Student: The target is a MAG6450 family protein from Bacillota, with this sequence: MAKKIRANTSINKDTGNKYSLSDIEAKLLGVNGSDDKAFVVLKHFDSSYQCFSEWKENELRDFSNFIKTINQMTWSEIYKSGGKSNKTGLGYTVHTNKEVLPNLKLIETISEDITFFELRVSKKARVHGFRVKSAFYLVWLDRGHKIYPM

The starting design is a 92-residue minibinder: MLKVEVDEEGMTEKQKENIDTLLEFVEKVLKSLGLDASNYEAFVEPDEEDSIVAFVFDKNDSPVFFLYLDVNEPGKVLLLDPESNKMKEVKQ

Structure prediction before any mutation:
């Protein structure tokens, strides 16, 4: 029996892309990720490492400002704001060594080949996650920059 | 000619010594994609204590690819495709 395949189902299949998008996610994220403004998705948030309830008032305020900031930036602007060395930018820093991340089992369930990175919330606080199209999937809160220091 | 900006602040001497090697890889990747390097810009910075990164953008400031070089293994360069968010090793 031949399986019917719709013209756009390849976006939502695992056969050619290790990280699978639902039909709704595919529509929300659009086609061109780098020219679209970023936004935060908590679908894969891991509260067992750090939860928002552990953050102090000033840290939560910094997080709120971070959300407002990246919602107004394209990914091109996020990258050009500078990586690790630019203290005033978003500190985009790829995690080339995944072994230091808090939950390797969770990473494997998300995708074996997706790249994790951090963004700067404040002088000390970071968030860690990955990008799919325009979305930043936030996975870990890191109030003290302990996951991938340096 | 490829436009290059390098942020040497905070780089170790070993990182600085490998900037030219990283830029040679940038030129190689651009050529392999059939792209004229004169239409692109690379920003080079320190990354982690043993790595340097080149962020490559086109004339419209759209990201094209990022290259990561570990100074302890300078013949091994990782290419990140920022659109797919996938990484692979670049062969010499």

How does it sit on the target?

Tutor: It presents its strands and their connecting loops. Binder F43, F55, F57, P63, F66 and P82 cover a patch around target Y79, K80 and Y92. Binder D61 and E83 form salt bridges with target K80 and R131, respectively, while binder L80 and N85 meet target T115. All structures and outcomes here are computed, so each verdict reflects a prediction and not a measured affinity.

Student: What does D47N do to the binder?

Tutor: The predicted effect is large and positive. The aspartate only grazes target T93, whereas asparagine hydrogen-bonds to the backbone of target V94. An amide can donate a hydrogen bond and is easier to bury than a charge, which may explain the gain. This variant becomes the parent, the design that further mutations build on.

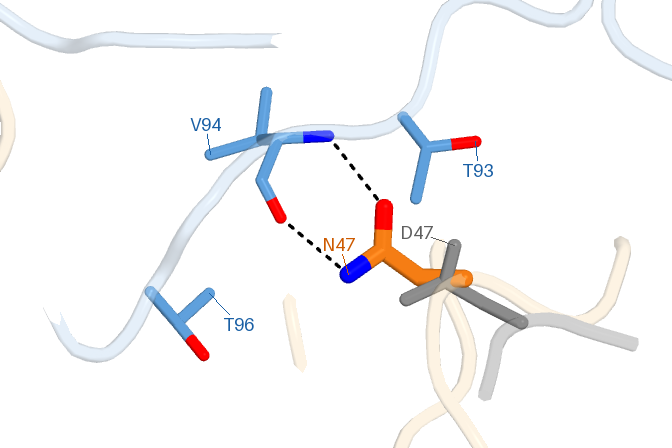
Binder D47N beside target T93, V94 and T96, with the old side chain gray, the new one orange and target residues blue. Throughout, dashed lines are the polar contacts of just the one model drawn; the discussion ignores those that don't recur across predictions.

Student: What about E49F?

Tutor: The prediction is essentially unchanged, so the parent stays. The pose shifts and binder D81 leaves target I11, but phenylalanine merely brushes target M150, as glutamate does.

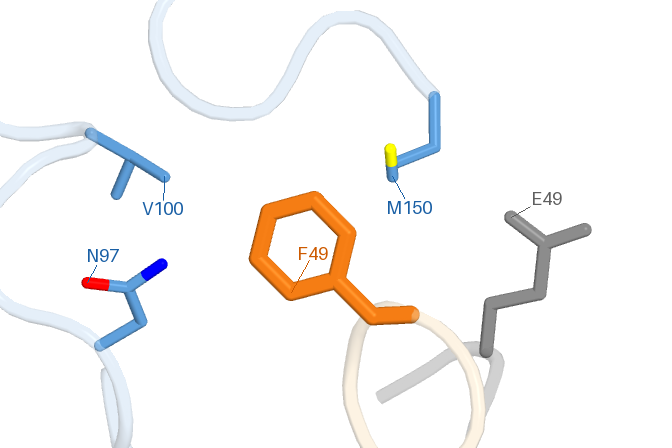
Binder E49F with target N97, V100 and M150.

Student: And D61N+N85F?

Tutor: The predicted effect is strongly negative. In the parent, binder D61 bonds to target S76 and K80, and binder N85 hydrogen-bonds with target T115 and R131. The variant cannot be placed reliably on the target, so its contacts are unknown. Losing the charge or crowding a polar site could each be responsible.

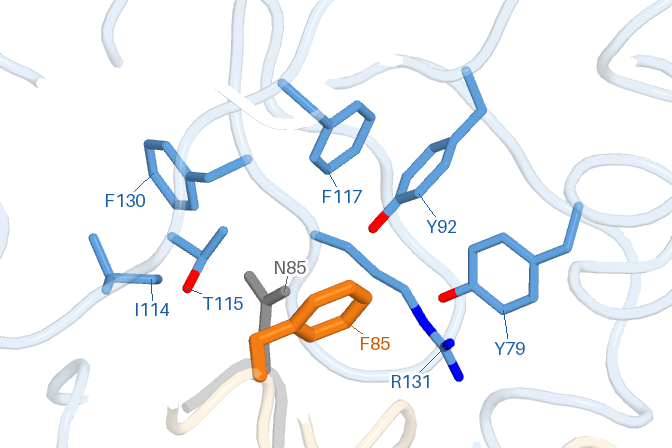
Binder N85F among target residues including Y79, T115 and R131.

Student: How does E48V+N85V fare?

Tutor: It has a negative predicted effect. Binder residue 48 trades hydrogen bonds with target T96 for packing against target Y148 and M150. Binder V85 keeps a backbone hydrogen bond to target T115 and rests against R131, but the other hydrogen bonds there disappear, and the pose moves. The lost polar contacts probably matter, though neither mutation is isolated.

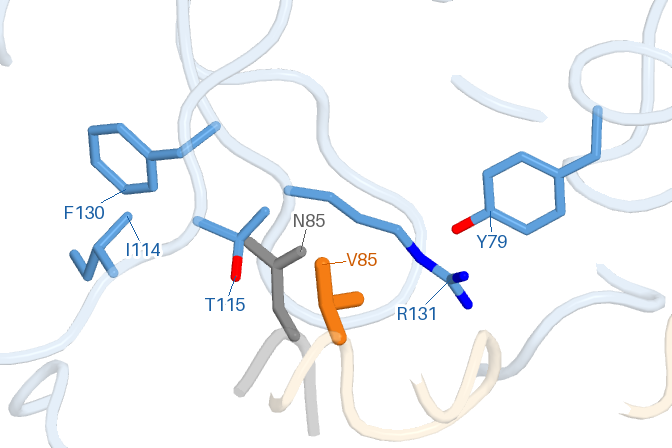
Binder N85V near target I114, T115 and R131.

Student: What happens with E45Q?

Tutor: The predicted effect is positive, and the parent now carries E45Q+D47N. Both side chains hydrogen-bond to the backbone of target G83, and binder D81 loses its contact with target I11, so the contacts do not explain the gain. Perhaps a neutral group is more comfortable against that backbone.

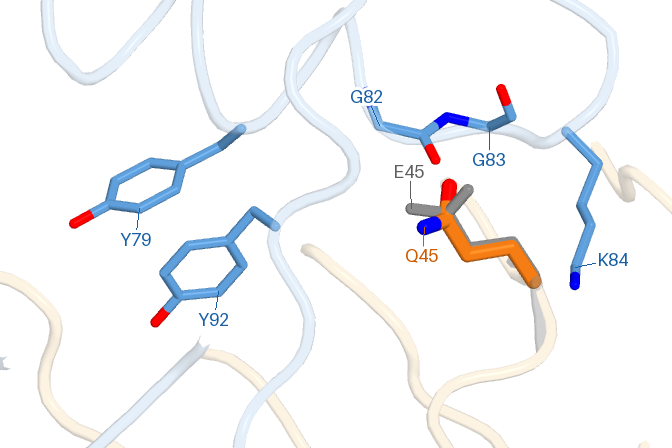
Binder E45Q beside target G82, G83 and K84.

Student: What does P82R do?

Tutor: Its predicted effect is large and negative. Binder P82 lies against target Y79 while its backbone hydrogen-bonds to target R131. With arginine, no trustworthy arrangement emerges. The loop may depend on proline's compact, rigid ring.

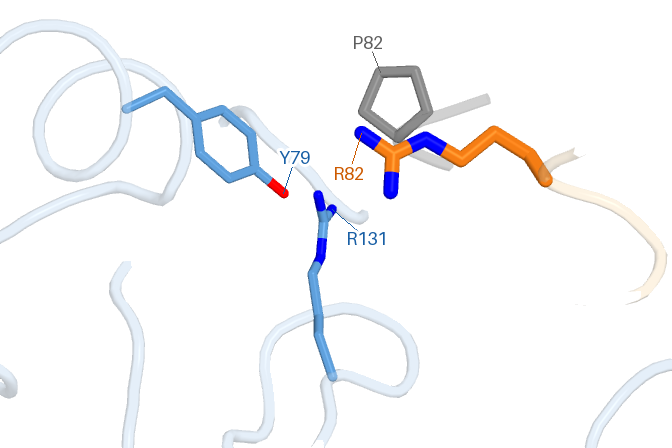
Binder P82R laid onto the parent's pose, with target Y79 and R131.

Student: And P82Q?

Tutor: Again the predicted effect is strongly negative. Glutamine hydrogen-bonds to target Y79 in place of proline's contacts. Nearby, binder E83 loses its salt bridge to target R131, and binder N85 loses part of its hold on target T115. That supports the idea that proline organizes this loop.

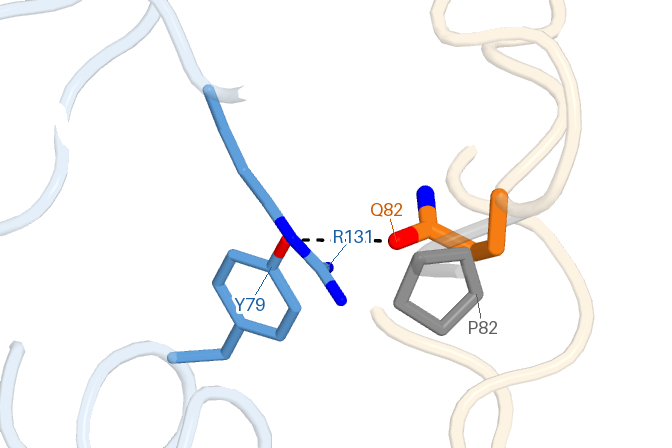
Binder P82Q with target Y79 and R131.

Student: How about L80S?

Tutor: A large negative effect is predicted. Leucine packs against target T115, which serine scarcely reaches. Binder L78 and M87 pick up contacts with target T96 and V94, but binder F66 comes off target Y92. Serine probably leaves this spot underfilled.

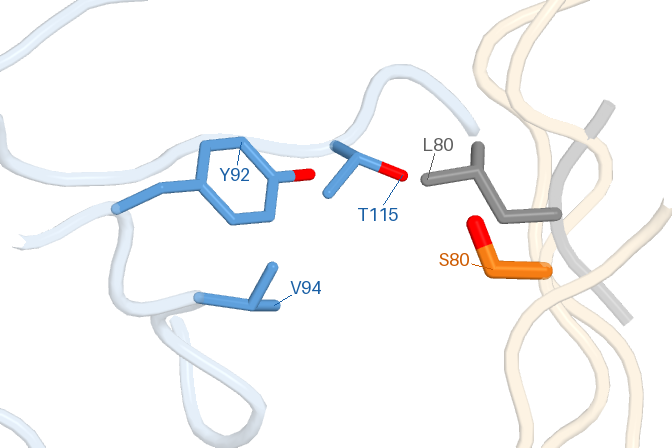
Binder L80S facing target Y92, V94 and T115.

Student: What comes of Y68H?

Tutor: The predicted effect is negative. Tyrosine spans target V94 and T96, while histidine reaches only T96. Some packing appears elsewhere, but binder P82 loses its hydrogen bond to target R131, and binder N85 loses contacts with target T115. The larger ring may help seat the whole sheet.

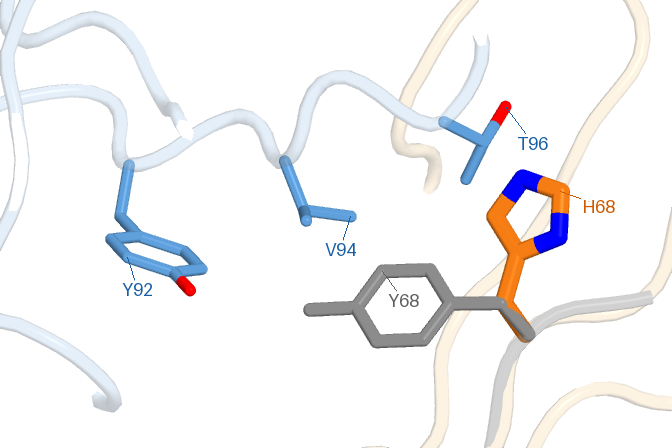
Binder Y68H with target Y92, V94 and T96.

Student: And L80K?

Tutor: This is strongly negative in the prediction. The lysine still lies against target T115, yet binder F66, Y68 and P82 lose their packing with target Y92, T96 and Y79, respectively. Taken with serine, this suggests that reach is not enough and the site prefers a hydrophobic side chain.

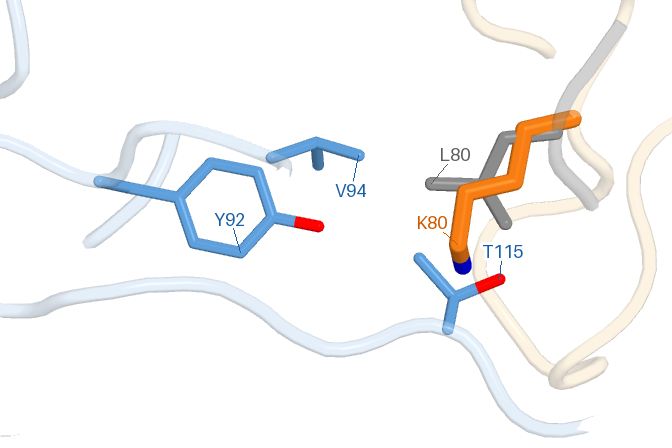
Binder L80K facing target Y92, V94 and T115.

Student: What does D20P change?

Tutor: The predicted effect is neutral, and the parent is kept. This position in the binder's first helix makes no lasting target contact with either residue. Proline often disrupts helices, so the result is no assurance about folding.

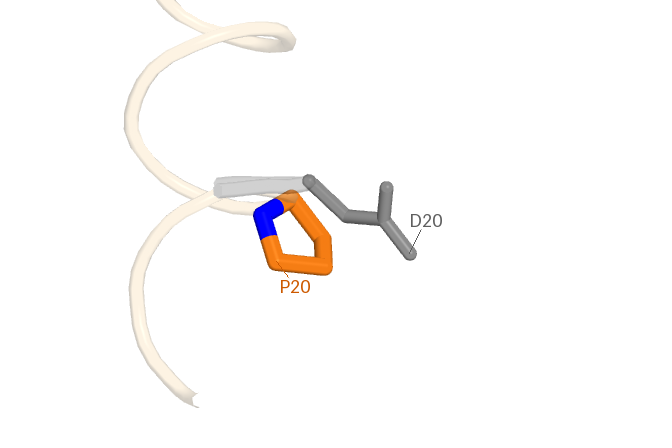
Binder D20P, with no target residue close enough to draw.

Student: What about G10D+Q45R?

Tutor: The pair has a negative predicted effect. Binder loop position 10 has no stable target contact before or after. At 45, arginine exchanges the hydrogen bond to target G83 for packing on target G82 and a bond to the backbone of target Y92. Binder F55 gains target Y79, but binder D7 and P46 lose contacts with target S85 and K84. The cost cannot be assigned to either mutation.

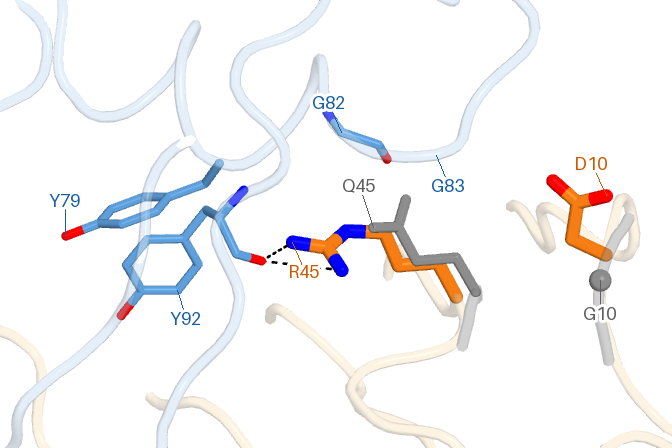
Binder G10D+Q45R with target Y79, G82, G83 and Y92.

Student: How does P63A do?

Tutor: It comes out negative in the prediction. Proline in this binder loop touches target S34 and Y79, and alanine retains only Y79. Less packing or a looser loop could account for that.

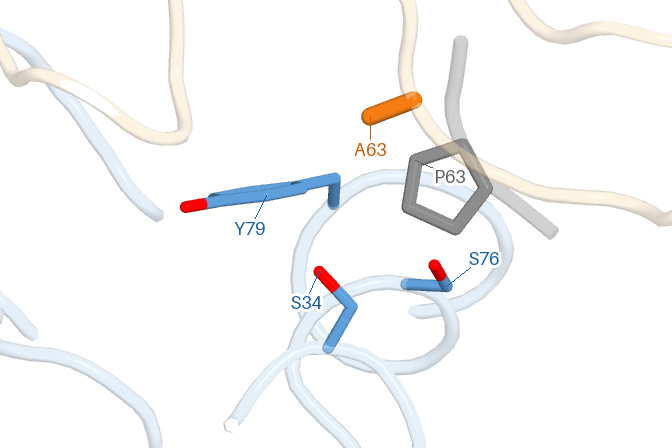
Binder P63A near target S34, S76 and Y79.

Student: And E83Q?

Tutor: The predicted effect is negative. Glutamate hydrogen-bonds to target S34 and pairs with target R131, whereas glutamine bonds to target N32 instead. The binder shifts, losing packing on target K84 and Y92. The two side chains are similar in size, so the charge appears to be what counts here.

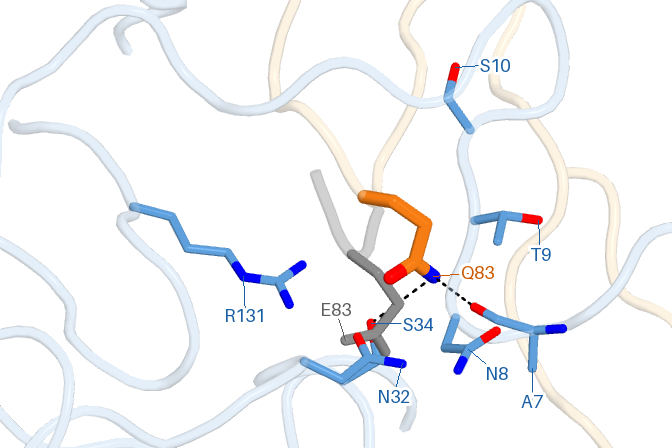
Binder E83Q with target residues including N32, S34 and R131.

Student: What happens with E49P?

Tutor: There is no appreciable predicted change, so it is not adopted. Proline gains packing on target Y148 as binder E48 loses it, and the other gains and losses seem to cancel too.

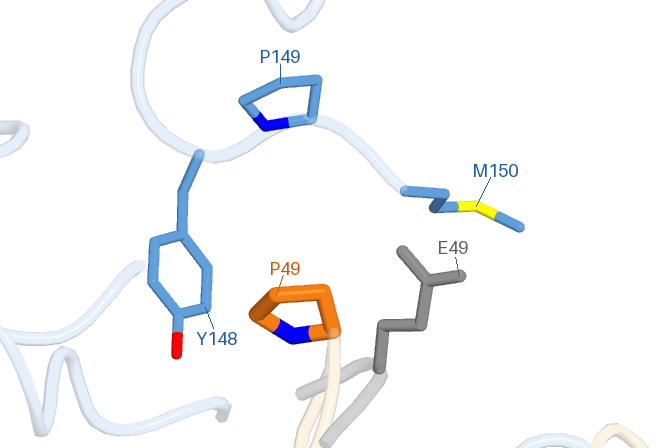
Binder E49P beside target Y148, P149 and M150.

Student: How about Q45R+L78H?

Tutor: A negative effect is predicted. Arginine gives up the hydrogen bond to target G83, packs along target G82 and G83, and bonds to the backbones of target Y79 and Y92. Binder position 78 has no consistent target contact either way. The pose changes, and binder D7, P46 and F66 lose contacts while F55 gains one. Either mutation could be the cause.

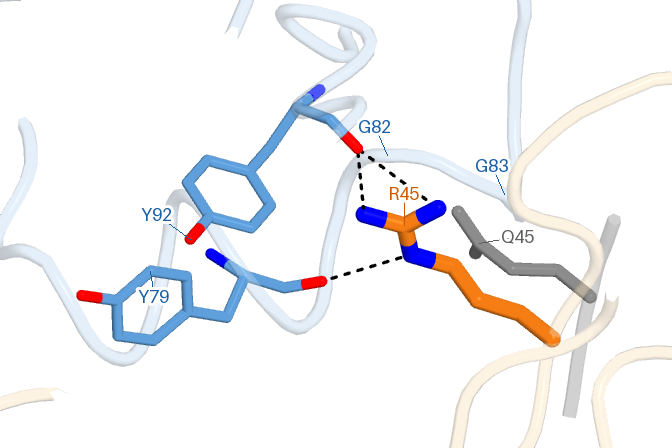
Binder Q45R with target Y79, G82, G83 and Y92.

Student: And F43I+Q45R?

Tutor: The predicted effect is positive, making this the new parent. Isoleucine packs against target K80, as phenylalanine does. Arginine again trades target G83 for G82 and the Y92 backbone, binder F55 gains target Y79, and binder D7 and P46 lose some contacts with target K84 and S85. These changes resemble those in the other Q45R variants, so they do not explain the reversal. A smaller neighbor on the strand might accommodate arginine better, but neither mutation appears alone.

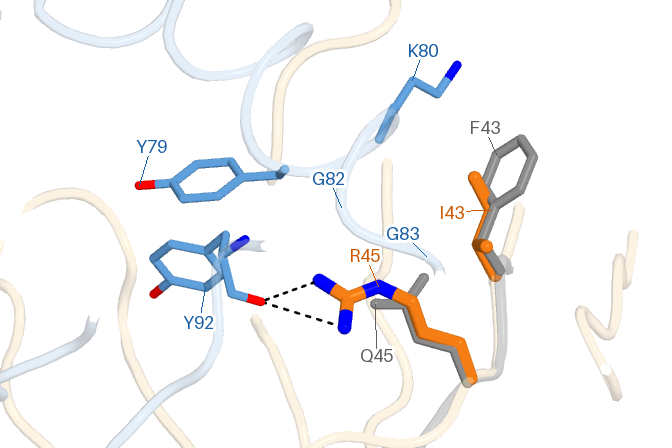
Binder F43I+Q45R with target Y79, K80, G82, G83 and Y92.

Student: Which design is best overall?

Tutor: That one, which is F43I+E45R+D47N relative to the start. Its predicted improvement is large, and its interface is modelled with confidence. Its sequence is: MLKVEVDEEGMTEKQKENIDTLLEFVEKVLKSLGLDASNYEAIVRPNEEDSIVAFVFDKNDSPVFFLYLDVNEPGKVLLLDPESNKMKEVKQ

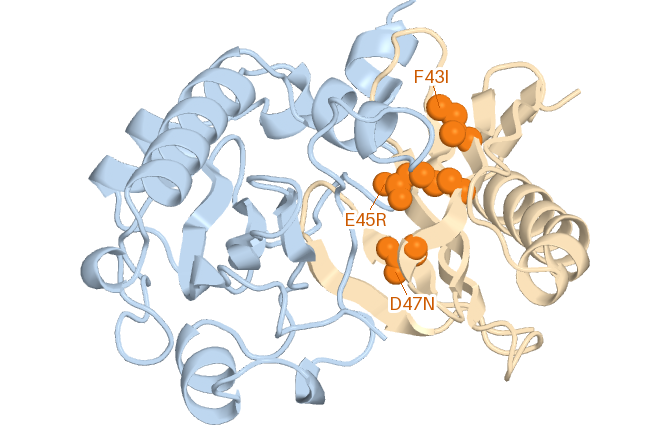
The final complex, with the target pale blue, the binder pale orange and the side chains of F43I+E45R+D47N as orange spheres.

Student: So what does this target want from a binder?

Tutor: The predictions favor a hydrophobic center with well-matched polar groups around it. Binder F55, F57 and F66 cover target Y79, K80 and Y92, although no variant tests them. Leucine at binder 80 suits target T115, and tyrosine at binder 68 spans target V94 and T96.

On the binder's second strand, the clearest gain is asparagine at 47, bonding to the target backbone. At 45, glutamine is preferred to glutamate, and arginine is favored only in the variant with isoleucine at 43. The binder's loops do best with prolines at 63 and 82 and an acid at 83 facing target R131. Binder E48, D61 and N85 also look worth keeping, though that evidence comes from paired mutations.

The predictions disfavor a polar or charged residue at binder 80, a smaller ring at 68, and replacing either proline. They also argue against neutralizing acids wholesale: an amide helps at binder 45 and 47, where it meets target backbone, but hurts at 83, where the acid has an arginine partner.